Substitutions in a nanobody against a helix-turn-helix transcriptional regulator

The target is a helix-turn-helix transcriptional regulator from Micrococcales.

Target sequence: MPDSSTTPRGRTGRGDAPSPIRCHLDEVLAARGMTLTELSREAGISVTNLSLLKNNHVRAIRYSTLEALCRVLDCQPGDLLTHLADGEDPA

Starting nanobody (numbered sequentially, not by an antibody scheme): EVQLVESGGGVVQPGGSLRLSCVASRIIPNLDFAAWYRQTPGNQRDWLATIFPSGMISYADSVKGRFTVSRDNAKNTVYLQMNSLRPEDTALYYCRDPNRDYWGQGTLVTVSS

In silico complex, binder last:
Amino acid sequence: MPDSSTTPRGRTGRGDAPSPIRCHLDEVLAARGMTLTELSREAGISVTNLSLLKNNHVRAIRYSTLEALCRVLDCQPGDLLTHLADGEDPA
Amino acid sequence: EVQLVESGGGVVQPGGSLRLSCVASRIIPNLDFAAWYRQTPGNQRDWLATIFPSGMISYADSVKGRFTVSRDNAKNTVYLQMNSLRPEDTALYYCRDPNRDYWGQGTLVTVSS
């Protein structure tokens, strides 16, 4: 059972460990035949911020950003972001 | 170790049809996000189609109108219906879970007379 009562919960674990929230911007871009640069222009989000999102380097996403992405890409939030259940899932 | 198993490949004449299946193991409890690829020797895998969690489906131009993706959540299975097959569709076909980046072992499709 997880012990969450007195142990600090840091997000500073193993440096490059991926977030349990996966971003699938690459898959949606491919599905729409759209480049990152085109999405940046259409959604009004910098290429730098989109690159960080696509590579799982963000800790948060604003609802306004998520709305803009979904509107421009004609998709649902759950197509862009998914949750992997925690646990030792063997490859 | 095998999380995804493709099946349904075989030898078929040009103009024929095949239905491929991708069955997920229980470590993928809900295969609602899946993609199909194919590969010929000496080449990279080519993307064919993706079905997204919302049910949105997208196809590569080379297969639009001929291939159809569907899923059966009760069976934890994704299908690729391939119609009007051509010799250039001959390849090893793979299923992928983009959520976990798992790939199946592939199923061979040969389109020849």
């Amino acid at each position: 059972m997880p012990d969450s009562s007195t142990t600090p919960r840091g997000r500073t674990g193993r440096g490059d460990a991926p977030s349990p929230i996966r971003c699938h911007l690459d898959e949606v871009l491919a599905a729409r035949g759209m480049t990152l640069t085109e999405l940046s222009r259409e959604a009004g989000i910098s290429v730098t911020n989109l690159s960080l999102l696509k590579n799982n380097h963000v800790r948060a996403i604003r609802y306004s950003t998520l709305e803009a992405l979904c509107r421009v890409l004609d998709c649902q939030p759950g197509d862009l972001l998914t949750h992997l259940a925690d646990g030792e899932d063997p490859a | 170790e095998v999380q995804l198993v493709e099946s349904g490949g075989g030898v078929v004449q040009p103009g024929g049809s095949l239905r491929l299946s991708c069955v997920a193991s229980r470590i993928i409890p809900n295969l609602d996000f899946a993609a199909w690829y194919r590969q010929t020797p000496g080449n990279q895998r080519d993307w064919l189609a993706t079905i997204f969690p919302s049910g949105m489906i997208s196809y590569a131009d080379s297969v639009k109108g001929r291939f159809t993706v569907s899923r059966d959540n009760a069976k934890n299975t994704v299908y690729l219906q391939m119609n009007s097959l051509r010799p250039e569709d001959t390849a090893l076909y793979y299923c992928r879970d983009p959520n976990r980046d798992y790939w199946g072992q592939g199923t061979l499709v040969t389109v020849s007379s």

All structures and outcomes described here are computed predictions, plausible but not verified by measurement.

The first design makes the substitution P53A in the binder's CDR2, where proline rests against target Gly78. Evaluated for its predicted effect on binding, it is strongly unfavorable. The model cannot place the nanobody reliably, so no new contacts can be assigned. Proline may hold the loop in a shape that fits the target.

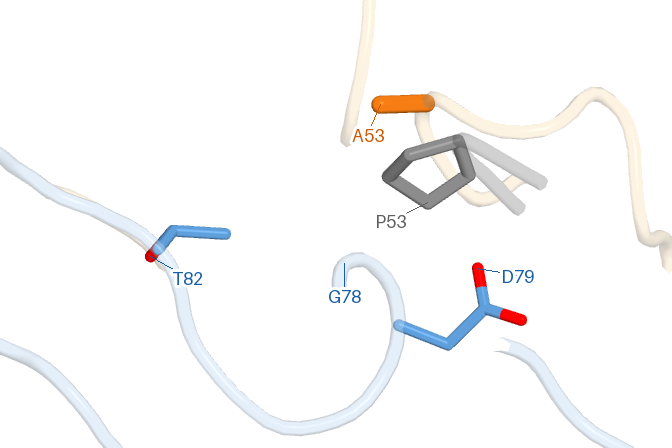
P53A near target Gly78, Asp79 and Thr82, with the old side chain gray, the new one orange and target residues blue. These views use one predicted model apiece and draw its polar contacts as dashes; only those that persist from model to model count as bonds in the text.

F33N replaces a CDR1 phenylalanine that lies against target His24 and Glu27. The predicted binding call is a large loss, and no dependable binding mode emerges. A small polar amide probably cannot replace the broad face that the ring offers these side chains.

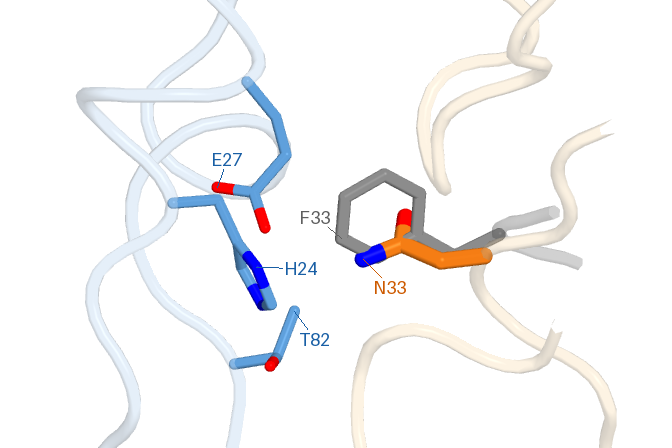
F33N with target His24, Glu27 and Thr82.

M56R/R100E changes the binder's CDR2 contact with target Cys75 and its CDR3 contact with target Leu84. In the incumbent, still the starting design, the pair appears highly unfavorable to modelled binding. The complex has no reliable arrangement. Both substitutions alter charge beside nonpolar partners, but their effects cannot be separated.

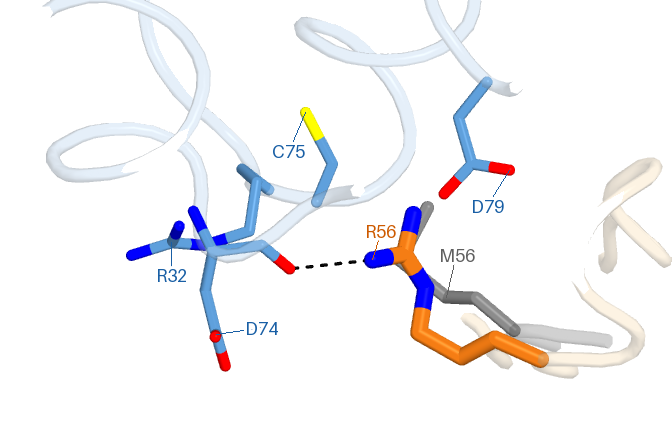
M56R with target Arg32, Asp74, Cys75 and Asp79.

P53G removes the proline ring that meets target Gly78. Its computed effect on binding is strongly unfavorable. Glycine makes no lasting contact, binder Ser54 loses target Gln76 and its backbone hydrogen bond to target Asp79, and binder Met56 leaves target Cys75. Together with the alanine result, this suggests that proline organizes the neighboring CDR2 residues.

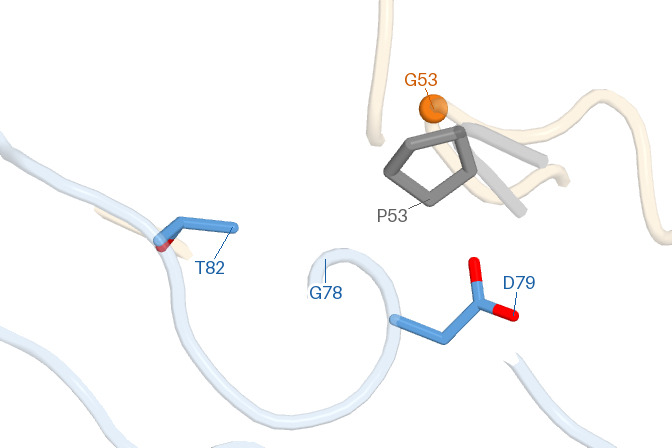
P53G with target Gly78, Asp79 and Thr82.

N30S alters a CDR1 residue with no persistent target contact. The predicted call is essentially no change, and the incumbent stays. Serine also remains clear of the target, which probably explains why the exchange matters little.

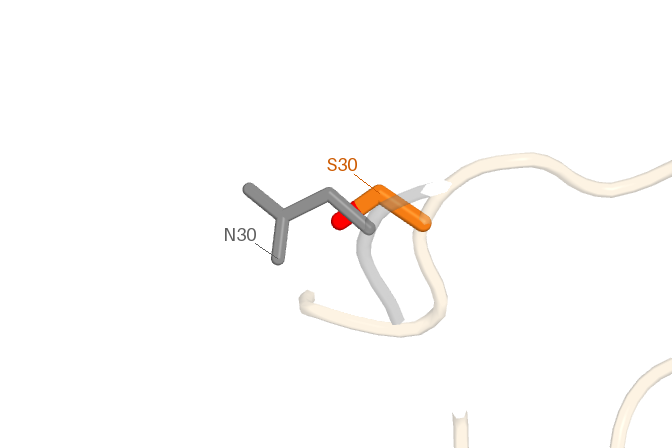
N30S, with no target residue close enough to be drawn.

F52I replaces a CDR2 ring that contacts Glu27, Val28, Ala31 and Asp79 on the target's helices. Placed in the incumbent, it appears highly unfavorable to predicted binding, and the nanobody's position becomes uncertain. Isoleucine is hydrophobic, but its short, branched side chain probably cannot span the same surface.

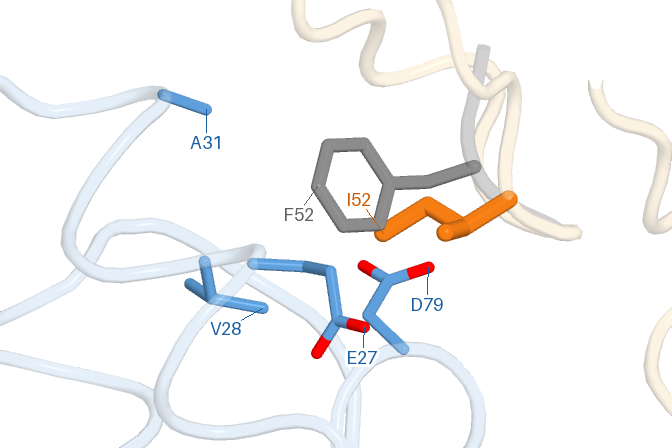
F52I with target Glu27, Val28, Ala31 and Asp79.

I27Y changes a CDR1 residue that only grazes target Asp89 and Pro90. Evaluated for predicted binding, it is about neutral and is not retained. Tyrosine brushes target Glu88 instead, and binder Asn99 adds a contact with target Thr82. The ring seems too peripheral to bury much surface.

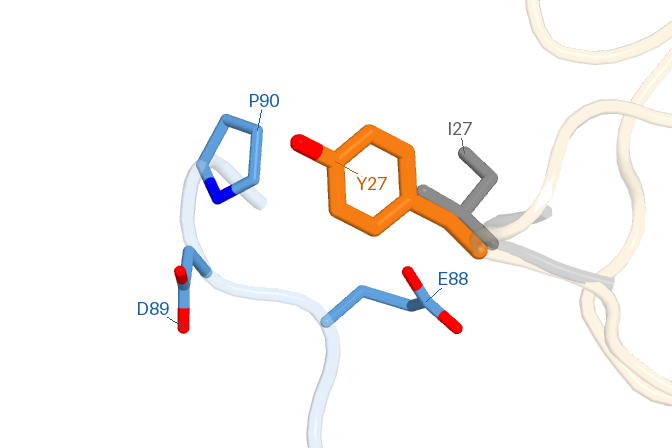
I27Y with target Glu88, Asp89 and Pro90.

I27K/N99R pairs a change at that peripheral position with one in CDR3, where asparagine hydrogen-bonds to target Thr82 and, through its backbone, to target Arg22. The predicted binding call is a gain, and this design becomes the incumbent. Binder Lys27 skims target Glu88, while binder Arg99 keeps the backbone bond and rests against Thr82 without bonding to it. Added positive charge may suit the target's acidic tail, but neither substitution can be credited alone.

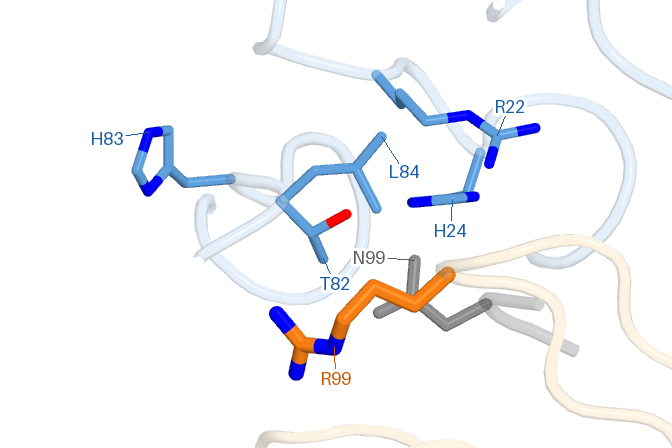
N99R with target Arg22, His24, Thr82 and Leu84.

S58A removes a CDR2 hydroxyl from a residue that touches target Ala31 and hydrogen-bonds to its backbone. In the incumbent, it appears favorable to modelled binding and is carried forward. Alanine keeps the contact without the bond. A methyl group may suit this small nonpolar patch better, since a hydroxyl must shed water to bind.

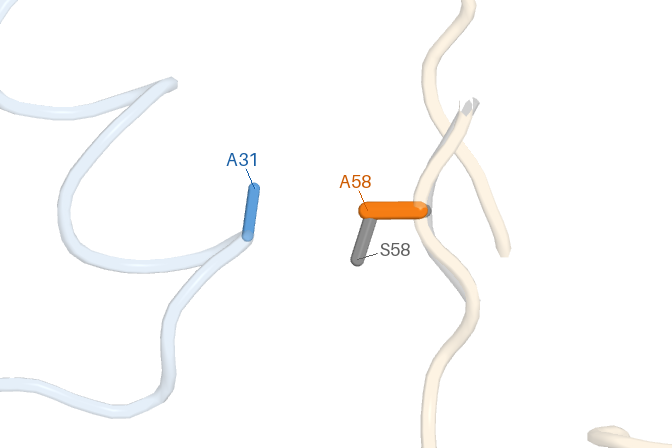
S58A with target Ala31.

F52M puts a flexible chain in place of the ring that spans target Glu27, Val28, Ala31 and Asp79. Its computed effect on binding is strongly unfavorable. Methionine keeps these partners except Ala31, which binder Trp47 also loses. Binder Pro98 leaves target Glu27, although binder Met56 gains target Arg32. The rigid ring probably supports the packing around it.

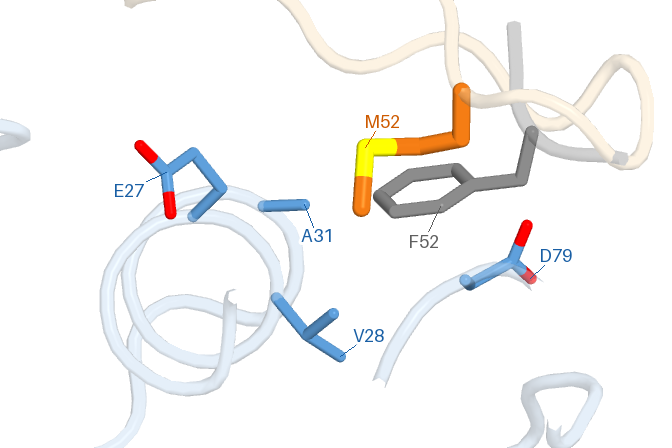
F52M with target Glu27, Val28, Ala31 and Asp79.

P53A/R99M changes the proline, now against target Gly78 and Asp79, and the arginine that meets target Arg22 and Thr82. The predicted call is a large loss. Binder Met99 keeps its predecessor's contacts and adds target His24 and Leu84, and binder Met56 reaches target Asp79. However, binder Ala53 disengages, and Ser54 beside it loses target Gln76 and its backbone bond to Asp79. P53A is the likelier cause, given its earlier result alone, while the effect of R99M remains unresolved.

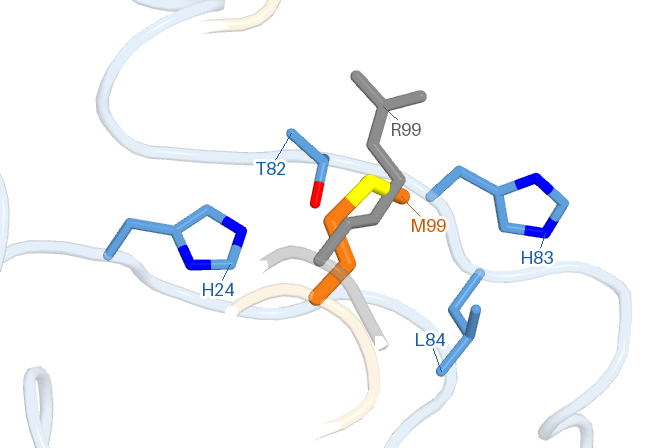
R99M with target His24, Thr82, His83 and Leu84.

D101W enlarges a CDR3 residue that has no stable contact with the target. Placed in the incumbent, it appears highly unfavorable to predicted binding. Tryptophan reaches target Leu84 and Pro90, but the nanobody shifts. Binder Trp47 and Thr50 engage target Glu27 and binder Met56 meets target Val28, while binder Phe33 loses Glu27 and both Trp47 and Phe52 lose target Ala31. The new contacts seem to come at the expense of the central fit.

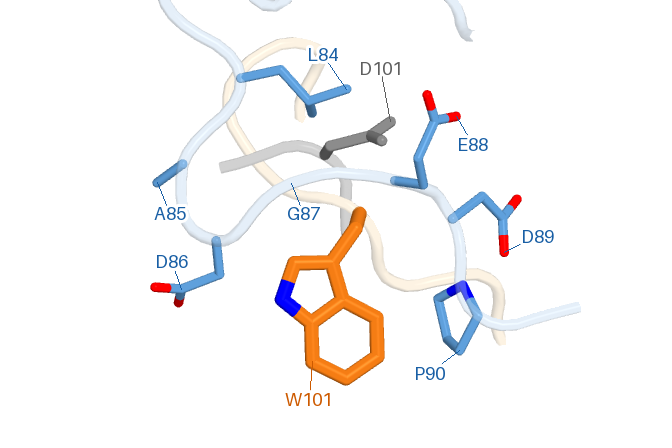
D101W with target Leu84 through Pro90, the old binder laid onto the new pose.

F52E introduces a charge in place of the ring lying on target Glu27, Val28, Ala31 and Asp79. Evaluated for predicted binding, it is strongly unfavorable, and the model finds no trustworthy placement. Besides removing the aromatic surface, it puts a carboxylate near acidic target residues that probably repel it.

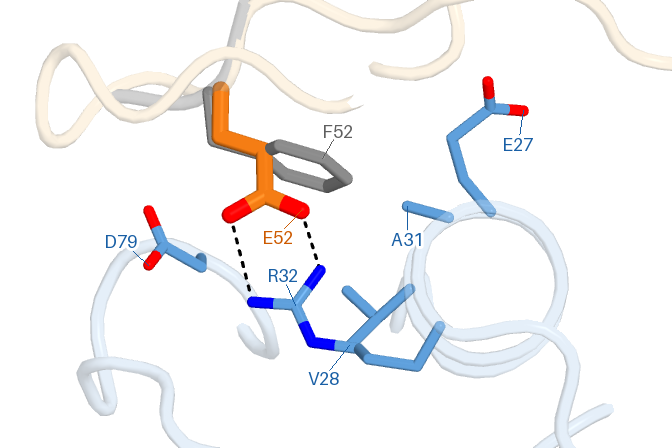
F52E with target Glu27, Val28, Ala31, Arg32 and Asp79.

S54G/D101S alters the noncontacting CDR3 aspartate and a CDR2 serine that touches target Gln76 and bonds to target Asp79 through both side chain and backbone. The predicted binding call is a large loss. Binder Gly54 keeps only the backbone bond, and binder Ser101 stays out of contact. Binder Gly55 gains a backbone bond to Asp79, but Pro53 moves from target Gly78 to Thr82, Met56 moves from target Cys75 to Val28, and Arg96 loses its salt bridge to target Glu27. The missing hydroxyl is a plausible cause, although Asp101 could also be supporting CDR3.

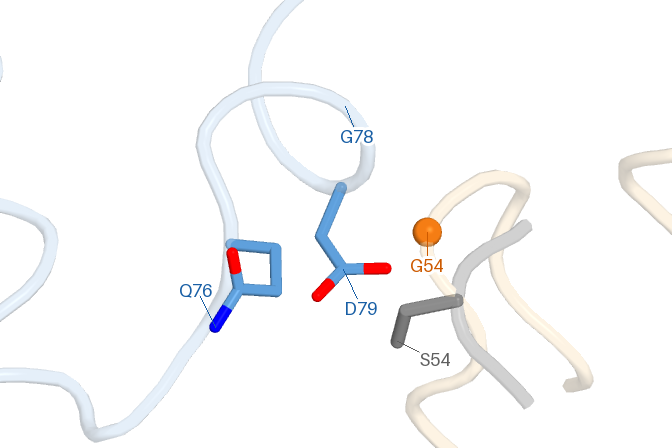
S54G with target Gln76, Gly78 and Asp79.

F52L sets leucine where phenylalanine contacts target Glu27, Val28, Ala31 and Asp79. In the incumbent, it appears highly unfavorable to modelled binding. Leucine retains only Val28 and Asp79, and the nanobody moves. Binder Thr50 and Met56 pick up contacts along the target helix, but binder Phe33, Trp47 and Pro53 lose target Glu27, Ala31 and Gly78, respectively. Taken together, the variants here suggest that the ring's flat shape matters beyond its hydrophobicity.

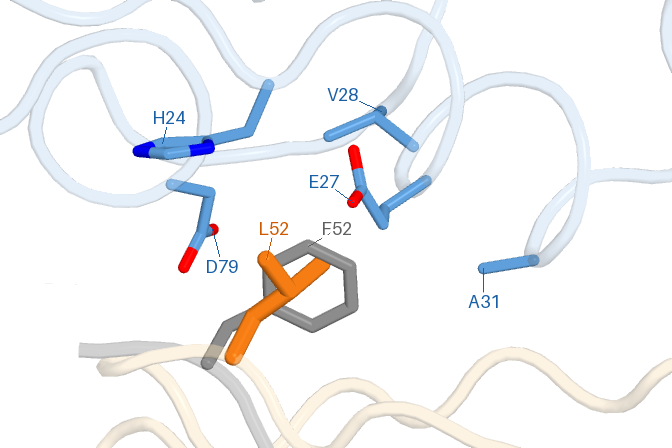
F52L with target His24, Glu27, Val28, Ala31 and Asp79.

M56W enlarges the CDR2 side chain that touches target Cys75. Its computed effect on binding is favorable, and this design becomes the incumbent. Tryptophan keeps Cys75 and extends to target Val28, Ala31 and Arg32. The indole probably covers nonpolar surface that methionine leaves open, outweighing the loss of the backbone bond from binder Arg99 to target Arg22.

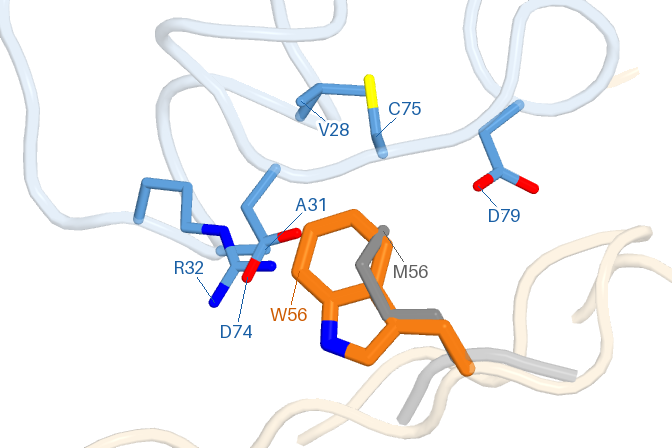
M56W with target Val28, Ala31, Arg32 and Cys75.

P98I replaces a CDR3 proline that rests against target Glu27. The predicted call is essentially no change, so proline stays. Isoleucine contacts both Glu27 and target His24, while binder Phe33 loses Glu27. The added and lost contacts may roughly cancel.

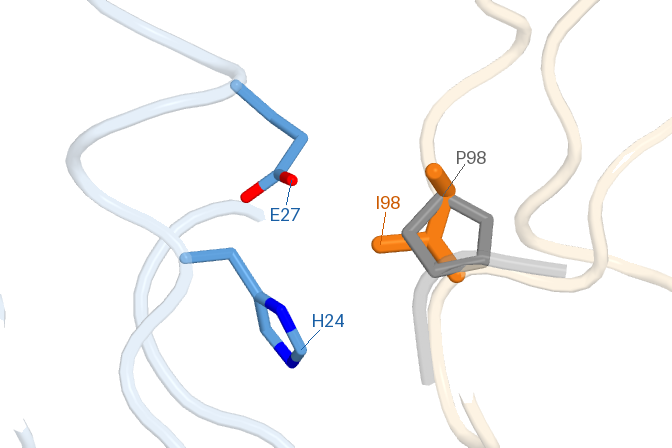
P98I with target His24 and Glu27.

W56N exchanges the indole covering target Val28, Ala31, Arg32 and Cys75 for a small amide. Placed in the incumbent, it appears highly unfavorable to predicted binding. Asparagine only grazes target Asp79, and the nanobody shifts. New backbone bonds from binder Pro98 and Arg99 to target Arg22 do not compensate, which supports the inference that this site needs nonpolar bulk.

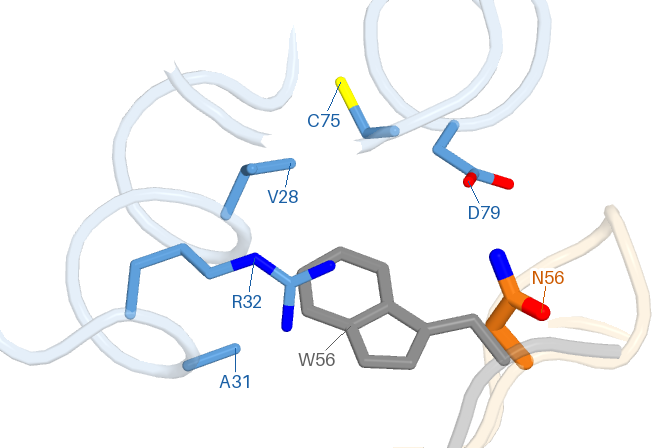
W56N with target Val28, Ala31, Arg32, Cys75 and Asp79.

P98N puts a polar residue at the CDR3 contact with target Glu27. Evaluated for predicted binding, it is about neutral and is not retained. Asparagine touches target His24 and Glu27 only lightly, and binder Phe33 again loses Glu27. With isoleucine and asparagine both tolerated, this position seems to depend little on side-chain chemistry.

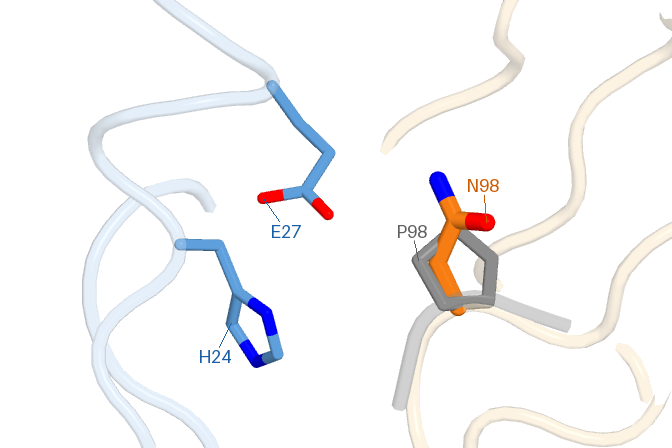
P98N with target His24 and Glu27.

The best design overall carries I27K/M56W/S58A/N99R. It is predicted to bind far better than the starting nanobody, and its interface is modelled with confidence.

Final sequence: EVQLVESGGGVVQPGGSLRLSCVASRKIPNLDFAAWYRQTPGNQRDWLATIFPSGWIAYADSVKGRFTVSRDNAKNTVYLQMNSLRPEDTALYYCRDPRRDYWGQGTLVTVSS

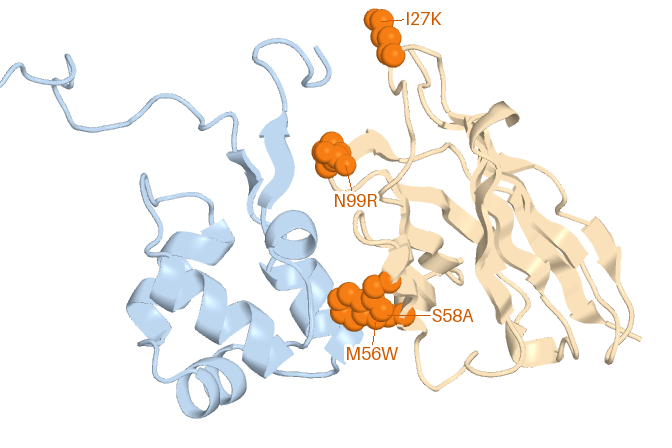
The final complex, with the target pale blue, the binder pale orange and the side chains that differ from the start as orange spheres.

For this target, the predictions favor an interface built on aromatic side chains: binder Phe33 against target His24, Glu27 and Thr82, Phe52 across target Glu27, Val28, Ala31 and Asp79, and Trp56 over target Val28, Ala31, Arg32 and Cys75. They favor proline at binder position 53, apparently to shape CDR2, and a small nonpolar residue at 58, which joins framework Trp47 against target Ala31. Binder Ser54 and Arg96 supply polar partners for target Asp79 and Glu27, and Arg100 lies against target Leu84, although none of these is tested alone. Binder Lys27 and Arg99 are favored as a pair, while positions 30 and 98 tolerate the changes tried.

The predictions argue against aliphatic or acidic replacements for binder Phe52, small polar residues at 33 or 56, alanine or glycine at 53, and tryptophan at 101. Extra contacts and hydrogen bonds are not expected to help when they come with a disturbed fit on the target's helices.